Interviewer: What chemical problem does this site pose?

Designer: The target, a RelE/ParE family toxin of a type II toxin-antitoxin system from Pseudonocardiales, mixes greasy side chains with charged ones across helices and strands. Our antibody Fv has to cover the former without stranding the latter away from water. All structures and binding effects here are model predictions, not experimental findings.

Interviewer: Numbering runs sequentially along each chain.

The target is: MTYKIEVDPEARDQIRGLPPALLNALGEVMSMLELTPWHGAPFVAANPDGSVRQIVFGHGGTTVVVYMILEHQLRVDVLKVMWVG

The starting antibody is: VH: QVQLVQSGAEVKKPGSSVKVSCKASGGSSNFIAISWVRQAPGQGLEWMGWIWLFVGITNYAQKFQGRVIITADESSNTAYMELNSLKSEDTAVYYCAKLSGYRDSSFGFDGPSAFSIWGQGTMVTVSS VL: DIVLTQTPLSLPVSLGDQASISCRSSQSLLDSDGDTYLHWYLQKPGQSPKLLIYKVSKRESGVPDRFSGSGSGTDFTLKISRVEAEDLGVYFCSQTTEDLSTTFGAGTKLELK

This is the structural model for those sequences.
């Protein structure tokens, strides 16, 4: 069972700004989102079961993917990809 | 598991162009980098460049800068390599390959950061 | 540009021999993250290359333990403890940079005497 990934326009633009090594790492993150999107941490800590999740990656934790799980549609919407670098 | 299937063999005349396709299927096909690597008969491997399929970002080897154009069709998960102004020394098998993801300790994925998946190769023969 | 120099270019062996193939880099391959992105491939006649060893010494899934990789900095070695017929072909070392560009060595042909 796999989730369909949709990438919001803002996130798509942010992805274009990533250096190559982080683009490659993002590919691994996207693979995880297709299979086990609930593995990500809650975006709002006070809402641990919330459908808006985040994953931190990159050397030194420099990159964050924020996404929303639409469980009933088996879909993940990638909302933001933020890189500090 | 991602699989890479390439277009068929081509015979070309000097001065013409060739465009080889590489279709990715399975897994997270959209979010991968595809490299192009060629091998002349009896020779070693030459990396030509890569494309990240999702947004079409490319990087080219200096030797091929200006002669090679790597493109992608996101809707079909297909990468293309076009080589212009063909010469007889461009006779080679052209491979596409997927570089496995770059792993770092903060995320915990284990990737080889090497070409773990290869297409079947496309023979391009340039003869007068 | 990083240059990888393989020696020997041709390595005749008898089945059961130990084989050793060298790859030397024009500059250190130690990355700032502490890893070394030096890999080994085997290409059998008429086939695509196949990954054997990644990051110096790590065996790809399904690769027999008679294959081992070692080295650091600029000097790397692939060893086969007991050559079998299925091991014959051309061995390539490669390195990958942070921008994911790649360089290959010229190859070492492992062949029967």
């Amino acid at each position: 069972m796999t989730y369909k990934i949709e990438v919001d326009p803002e996130a798509r633009d942010q992805i274009r700004g990533l250096p190559p090594a982080l683009l490659n790492a993002l590919g691994e993150v996207m693979s995880m989102l297709e299979l086990t999107p609930w593995h990500g941490a809650p975006f709002v800590a006070a809402n641990p079961d919330g459908s808006v999740r985040q994953i931190v990656f990159g050397h030194g934790g420099t990159t964050v993917v924020v996404y929303m799980i639409l469980e009933h549609q088996l879909r993940v919407d990638v909302l933001k990809v933020m890189w500090v670098g | 598991q991602v699989q890479l299937v390439q277009s068929g063999a081509e015979v070309k005349k000097p001065g013409s162009s060739v465009k080889v396709s590489c279709k990715a299927s399975g897994g997270s096909s959209n979010f991968i980098a595809i490299s192009w690597v060629r091998q002349a008969p009896g020779q070693g491997l030459e990396w030509m460049g890569w494309i990240w399929l999702f947004v079409g970002i490319t990087n080219y080897a200096q030797k091929f800068q200006g002669r090679v154009i790597i493109t992608a069709d996101e809707s079909s998960n297909t990468a293309y390599m076009e080589l212009n102004s063909l010469k007889s020394e461009d006779t080679a098998v052209y491979y596409c390959a997927k570089l496995s993801g770059y792993r770092d300790s903060s995320f915990g994925f284990d990737g080889p950061s090497a070409f773990s998946i290869w297409g079947q190769g496309t023979m391009v023969t340039v003869s007068s | 540009d990083i240059v990888l120099t393989q020696t020997p270019l041709s390595l005749p062996v008898s089945l059961g021999d130990q084989a050793s193939i060298s790859c030397r880099s024009s500059q250190s391959l130690l990355d700032s993250d502490g890893d070394t992105y030096l890999h080994w491939y085997l290409q059998k006649p008429g086939q695509s290359p196949k990954l054997l060893i990644y990051k110096v010494s790590k065996r790809e899934s399904g690769v027999p333990d008679r294959f081992s990789g070692s080295g650091s900095g600029t000097d790397f070695t692939l060893k086969i403890s007991r050559v079998e017929a299925e091991d014959l072909g051309v061995y390539f070392c490669s390195q990958t940079t942070e921008d994911l560009s790649t360089t290959f060595g010229a190859g070492t042909k492992l062949e029967l005497k």

What comes of heavy-chain Ser100Tyr with Asp104Asn?

Designer: The modelled interface deteriorates sharply. Ser100 only grazes target Asn24 and Glu28, while Asp104 hydrogen-bonds to the backbone of target Gly58 and His59. The variant has no reliable placement, so I cannot separate added bulk from lost charge.

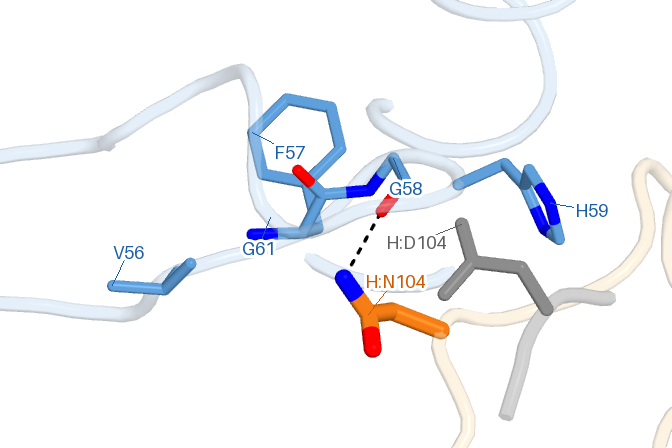
Heavy-chain Asp104Asn near target Gly58 and His59, with the old side chain gray, the new one orange and target residues blue. Only one of the repeated predictions is pictured each time, with dashes for its possible hydrogen bonds; the description keeps to bonds found in a majority of the models.

Interviewer: What about heavy-chain Asn30Arg?

Designer: It is predicted to bind better and becomes the best design so far. Asn30, in CDR-H1, has no lasting partner, whereas arginine hydrogen-bonds to the backbone of target Ile5. Its length probably brings that strand within reach, although heavy-chain Phe54 loses touch with target Ile15.

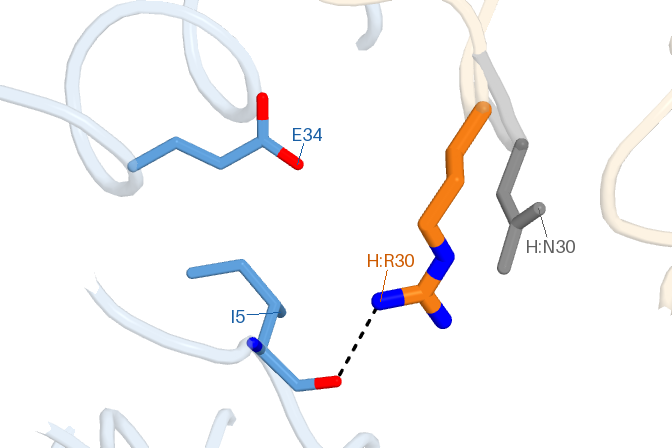
Heavy-chain Asn30Arg beside target Ile5 and Glu34.

Interviewer: And heavy-chain Val55Trp with light-chain Glu98Leu?

Designer: The predicted effect is strongly negative. Val55, in CDR-H2, rests against target Ile15 and Arg16, with its backbone hydrogen-bonded to Arg16. Tryptophan instead meets target Arg12, Ile15 and Met30, while Leu98 turns a faint contact with target Ala21 into a close one. The antibody shifts, perhaps to accommodate the large ring, and heavy-chain Ile57 also leaves target Arg16.

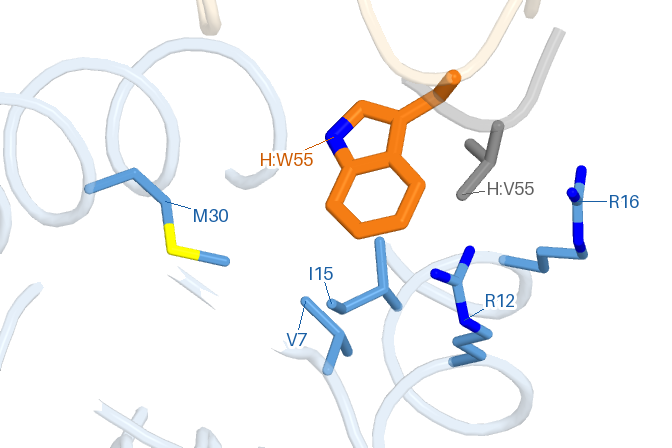
Heavy-chain Val55Trp among target Arg12, Ile15, Arg16 and Met30.

Interviewer: How does heavy-chain Val55Tyr with Asp104Tyr fare?

Designer: It underperforms badly in silico, with no dependable binding arrangement. Rings replace smaller side chains that sat against target Ile15, Arg16 and Gly58. Crowding is plausible at either position.

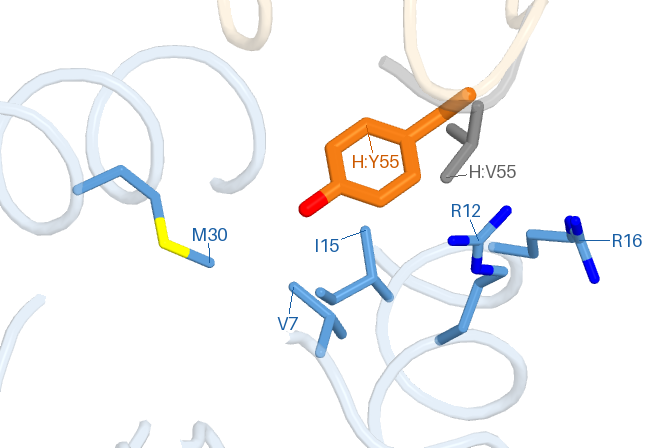
Heavy-chain Val55Tyr near target Arg12, Ile15 and Arg16.

Interviewer: What does heavy-chain Arg30Glu do?

Designer: The design is predicted to bind worse. The hydrogen bond to target Ile5 disappears, as expected when an acceptor replaces a donor, and nearby target Glu34 may repel the new charge. A salt bridge gained between heavy-chain Lys98 and target Glu28 does not compensate.

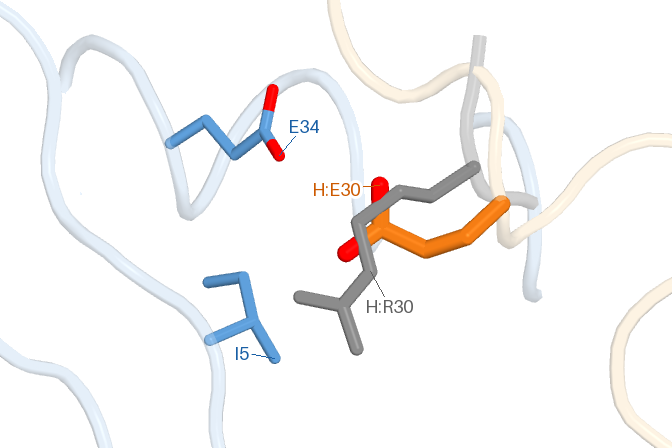
Heavy-chain Arg30Glu beside target Ile5 and Glu34.

Interviewer: Take heavy-chain Arg30Pro with Val55Thr.

Designer: The modelled interface deteriorates greatly. Proline cannot donate the hydrogen bond to target Ile5 and may distort CDR-H1, where Ser28 loses its close fit with target Ser31. Threonine keeps target Arg16 but drops Ile15, perhaps because a hydroxyl replaces a methyl. Both mutations could contribute.

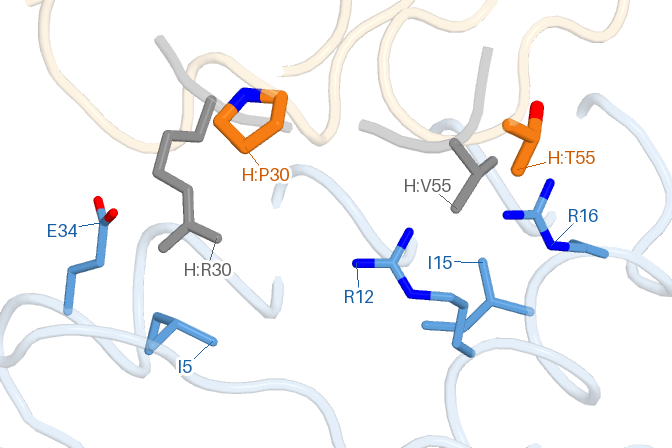
Heavy-chain Val55Thr and Arg30Pro with target Ile5, Ile15 and Arg16.

Interviewer: What follows from heavy-chain Ser100Asp with Phe107Trp?

Designer: The predicted effect is neutral, so we keep neither. Position 100 gains a hydrogen bond from its backbone to target Asn24. Phe107 only skims target Ile55 and Val56, while tryptophan lies against Met32, His39 and Ile55. Lost contacts at heavy-chain Tyr102 and Asp104, in the same CDR-H3 loop, may offset those gains.

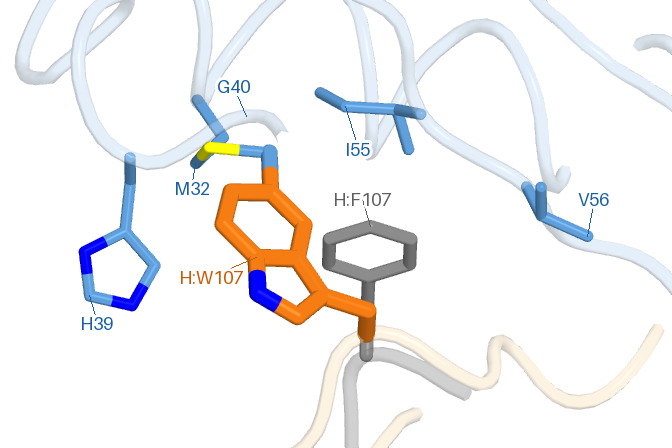
Heavy-chain Phe107Trp near target Met32, His39 and Ile55.

Interviewer: And heavy-chain Ala33Val with Phe109Gly?

Designer: That pair underperforms in silico. Valine, like alanine, hardly reaches target Asn24. Glycine gives up the ring's contact with target Met32 and merely brushes Ala25 and His59. I suspect lost nonpolar surface and a floppier loop, though CDR-H2 also loses contacts.

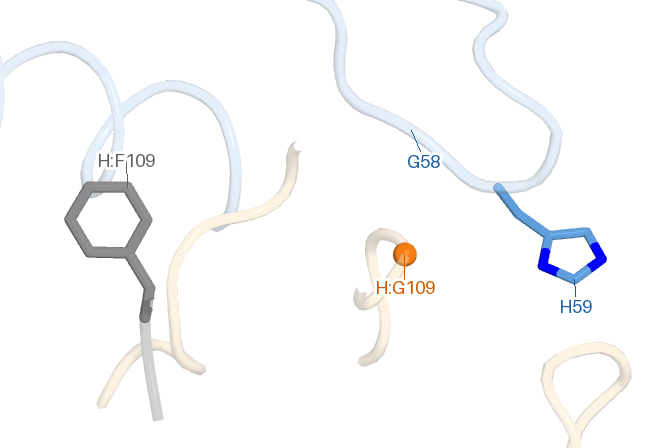
Heavy-chain Phe109Gly near target Gly58 and His59, with the old binder laid onto the new pose.

Interviewer: Suppose heavy-chain Phe31Leu comes with Phe109Leu.

Designer: Predicted binding is far worse, and the model finds no convincing complex. Phe31 normally covers target Ile5 and Met30, and Phe109 covers target Met32. Leucine stays greasy but lacks the broad, flat face that may suit these surfaces.

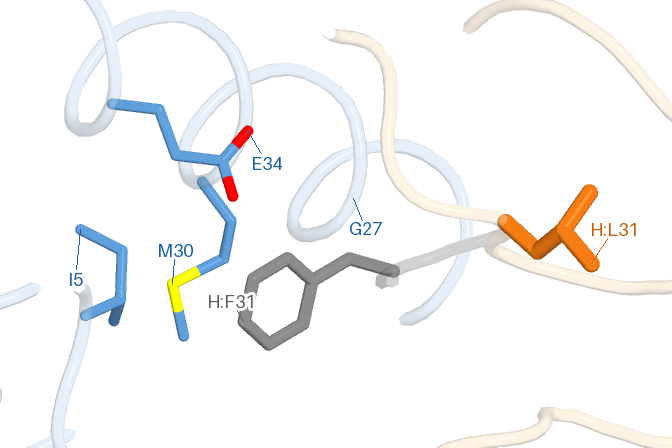
Heavy-chain Phe31Leu near target Ile5 and Met30, with the variant laid onto the earlier design's pose.

Interviewer: What about heavy-chain Phe31Leu with Arg103His?

Designer: The predicted effect is strongly negative, again without a trustworthy placement. Arg103 has no regular partner on the target to lose. Suspicion falls on removing the ring from target Ile5 and Met30, common to both rounds, but Phe31Leu is never tested alone.

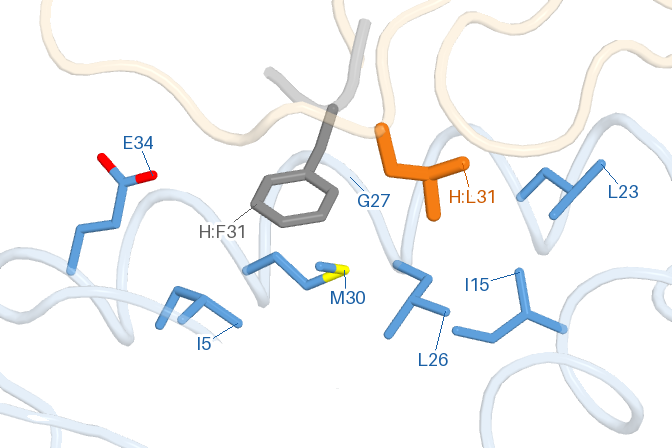
Heavy-chain Phe31Leu near target Ile5, Gly27 and Met30.

Interviewer: How does heavy-chain Phe107Ile compare?

Designer: It performs about equally in silico and is not kept. Isoleucine sits closer against target Ile55 than the ring does, while heavy-chain Val55 and Asp104 lose contacts. Position 107 seems to tolerate varied hydrophobic shapes.

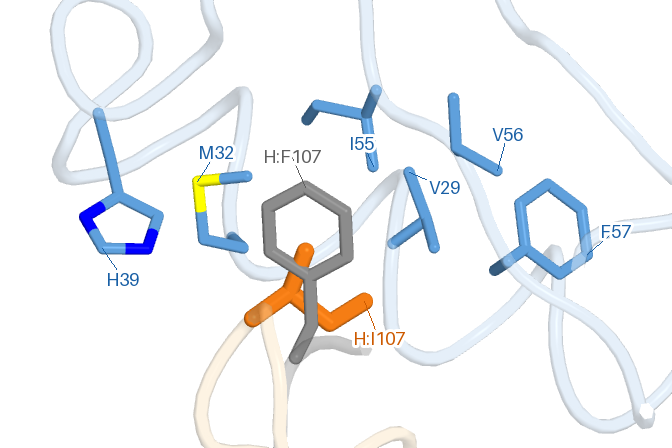
Heavy-chain Phe107Ile near target Ile55 and Val56.

Interviewer: And heavy-chain Val55Ser with Phe109Gly?

Designer: The modelled interface deteriorates. Ser55 retains the backbone hydrogen bond to target Arg16 but no longer nestles against it or Ile15, and Gly109 abandons target Met32. Both mutations strip away nonpolar surface, the likely cost.

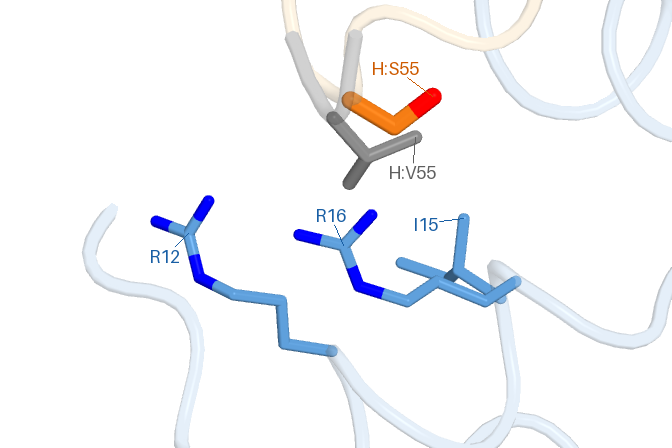
Heavy-chain Val55Ser beside target Ile15 and Arg16.

Interviewer: What happens with heavy-chain Phe54Glu and light-chain Asp33Asn?

Designer: The variant is predicted to bind worse. Glu54 forms a salt bridge with target Arg12 but surrenders the ring's contact with Arg12 and Val7. Asn33 draws closer to target His59. An exposed ion pair competes with water, so it may be poor payment for hydrophobic burial, though the light-chain mutation could also matter.

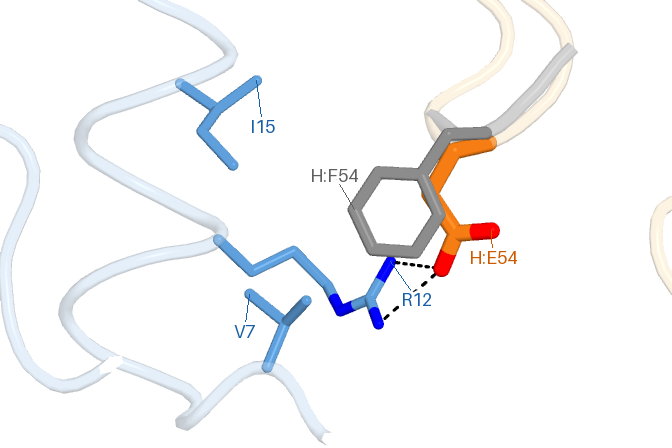
Heavy-chain Phe54Glu near target Val7 and Arg12.

Interviewer: What about heavy-chain Tyr102Met?

Designer: The predicted effect is negligible, and tyrosine stays. Tyr102 leans on target Ala25, while methionine finds no persistent partner. That contact appears dispensable.

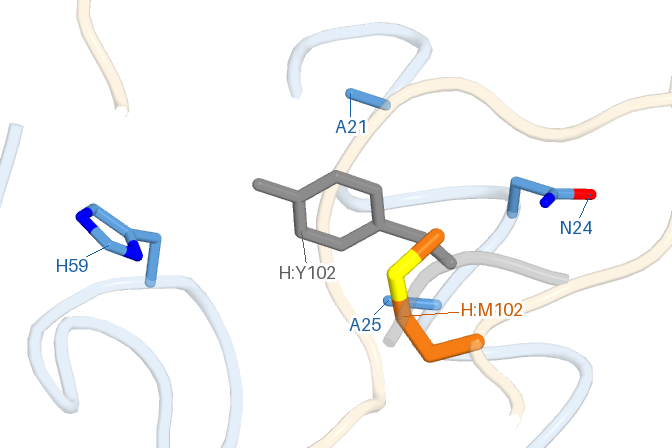
Heavy-chain Tyr102Met near target Asn24 and Ala25.

Interviewer: And heavy-chain Ile57Leu?

Designer: The modelled interface holds about level, so isoleucine remains. Leucine preserves the contact with target Arg16 and loses the one with Leu23. Either isomer can apparently lie along the arginine's hydrocarbon stem.

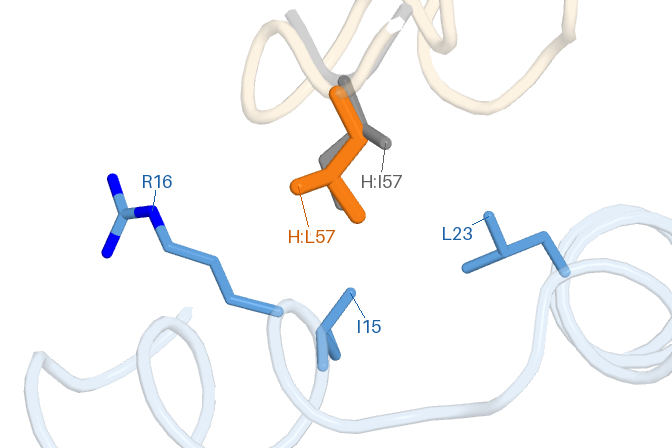
Heavy-chain Ile57Leu near target Arg16 and Leu23.

Interviewer: What comes of heavy-chain Val55Leu with Gly108Tyr?

Designer: The pair outperforms in silico and becomes the best design so far. Leucine extends valine's reach from target Ile15 and Arg16 to Arg12, and tyrosine meets target His59 where glycine had no partner. The antibody shifts, giving up a salt bridge between heavy-chain Glu74 and target Arg12. Added burial may outweigh that loss, but neither mutation can take sole credit.

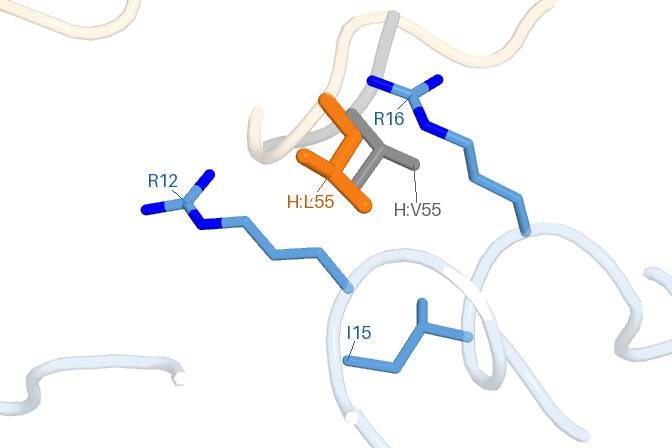
Heavy-chain Val55Leu among target Arg12, Ile15 and Arg16.

Interviewer: From there, what about heavy-chain Leu55Phe with Tyr108Phe?

Designer: It is predicted to bind far worse. Phe55 touches the same target residues as leucine, while Phe108, lacking the hydroxyl, moves from target His59 to Val56 and Phe57. Heavy-chain Arg30 loses its hydrogen bond to target Ile5. A ring at 55 may disturb the fit, but the contacts do not fully explain so large a drop.

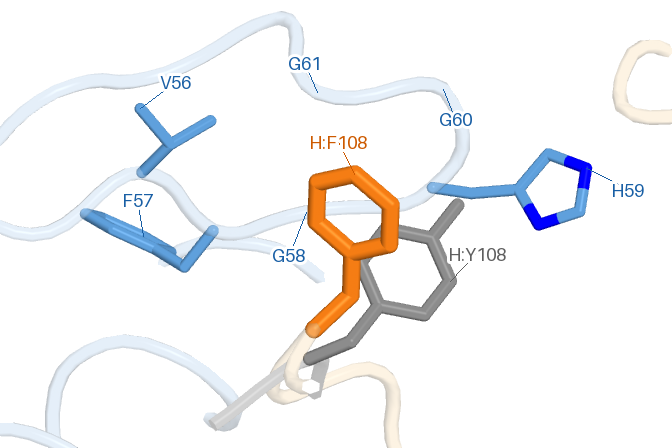
Heavy-chain Tyr108Phe near target Val56, Phe57 and His59.

Interviewer: And heavy-chain Ala33Ile with Ser100Ala?

Designer: The modelled interface improves, and both are kept. The original residues each make only glancing contact with target Asn24. Now Ile33 presses against it and the backbone of Ala100 hydrogen-bonds to it. Isoleucine may fill a gap that valine could not, but the hydrogen bond also appeared with Asp100, so it is not special to alanine.

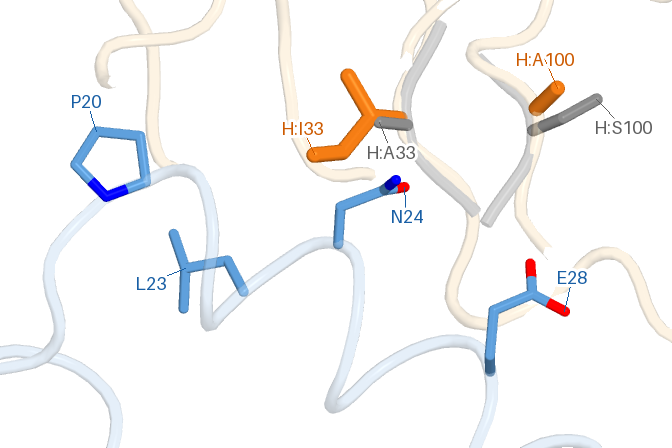
Heavy-chain Ala33Ile and Ser100Ala around target Asn24.

Interviewer: Which design is best overall?

Designer: That one, carrying heavy-chain Asn30Arg, Ala33Ile, Val55Leu, Ser100Ala and Gly108Tyr. It is predicted to bind far better than the start, with a confidently modelled interface.

Its sequence is: VH: QVQLVQSGAEVKKPGSSVKVSCKASGGSSRFIIISWVRQAPGQGLEWMGWIWLFLGITNYAQKFQGRVIITADESSNTAYMELNSLKSEDTAVYYCAKLAGYRDSSFYFDGPSAFSIWGQGTMVTVSS VL: DIVLTQTPLSLPVSLGDQASISCRSSQSLLDSDGDTYLHWYLQKPGQSPKLLIYKVSKRESGVPDRFSGSGSGTDFTLKISRVEAEDLGVYFCSQTTEDLSTTFGAGTKLELK

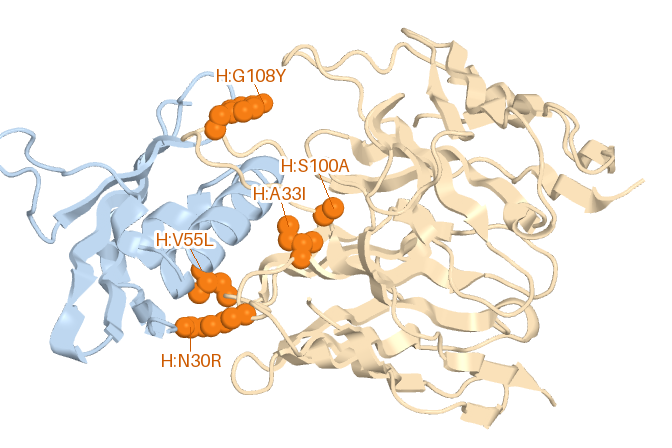
The final complex, with the target pale blue, the binder pale orange and side chains that differ from the start as orange spheres.

Interviewer: So what does this target want from a binder?

Designer: The predictions favor a hydrophobic core with well-placed hydrogen bonds. On the heavy chain, that means aromatic Phe31 over target Ile5 and Met30, Trp52 against target Ile15 and Leu23, and Phe54 against target Val7 and Arg12. Position 55 appears to suit a medium aliphatic side chain, and 57 accepts isoleucine or leucine.

A long donor at heavy-chain 30, reaching the backbone of target Ile5, is the only gain isolated by a single mutation. Ile33 and Ala100 together engage target Asn24, and Phe109 ends up against target Val29. Tyr108 is less certain, since its contact with target His59 does not persist in the final model. Heavy-chain Trp50 and light-chain Leu100 cover target Pro20 and are never varied, while heavy-chain 102 and 107 look permissive.

The predictions argue against glutamate at heavy-chain 30. With the caution due to paired mutations, they also disfavor proline there, aromatic or small polar residues at 55, and giving up the rings at 31, 54 or 109.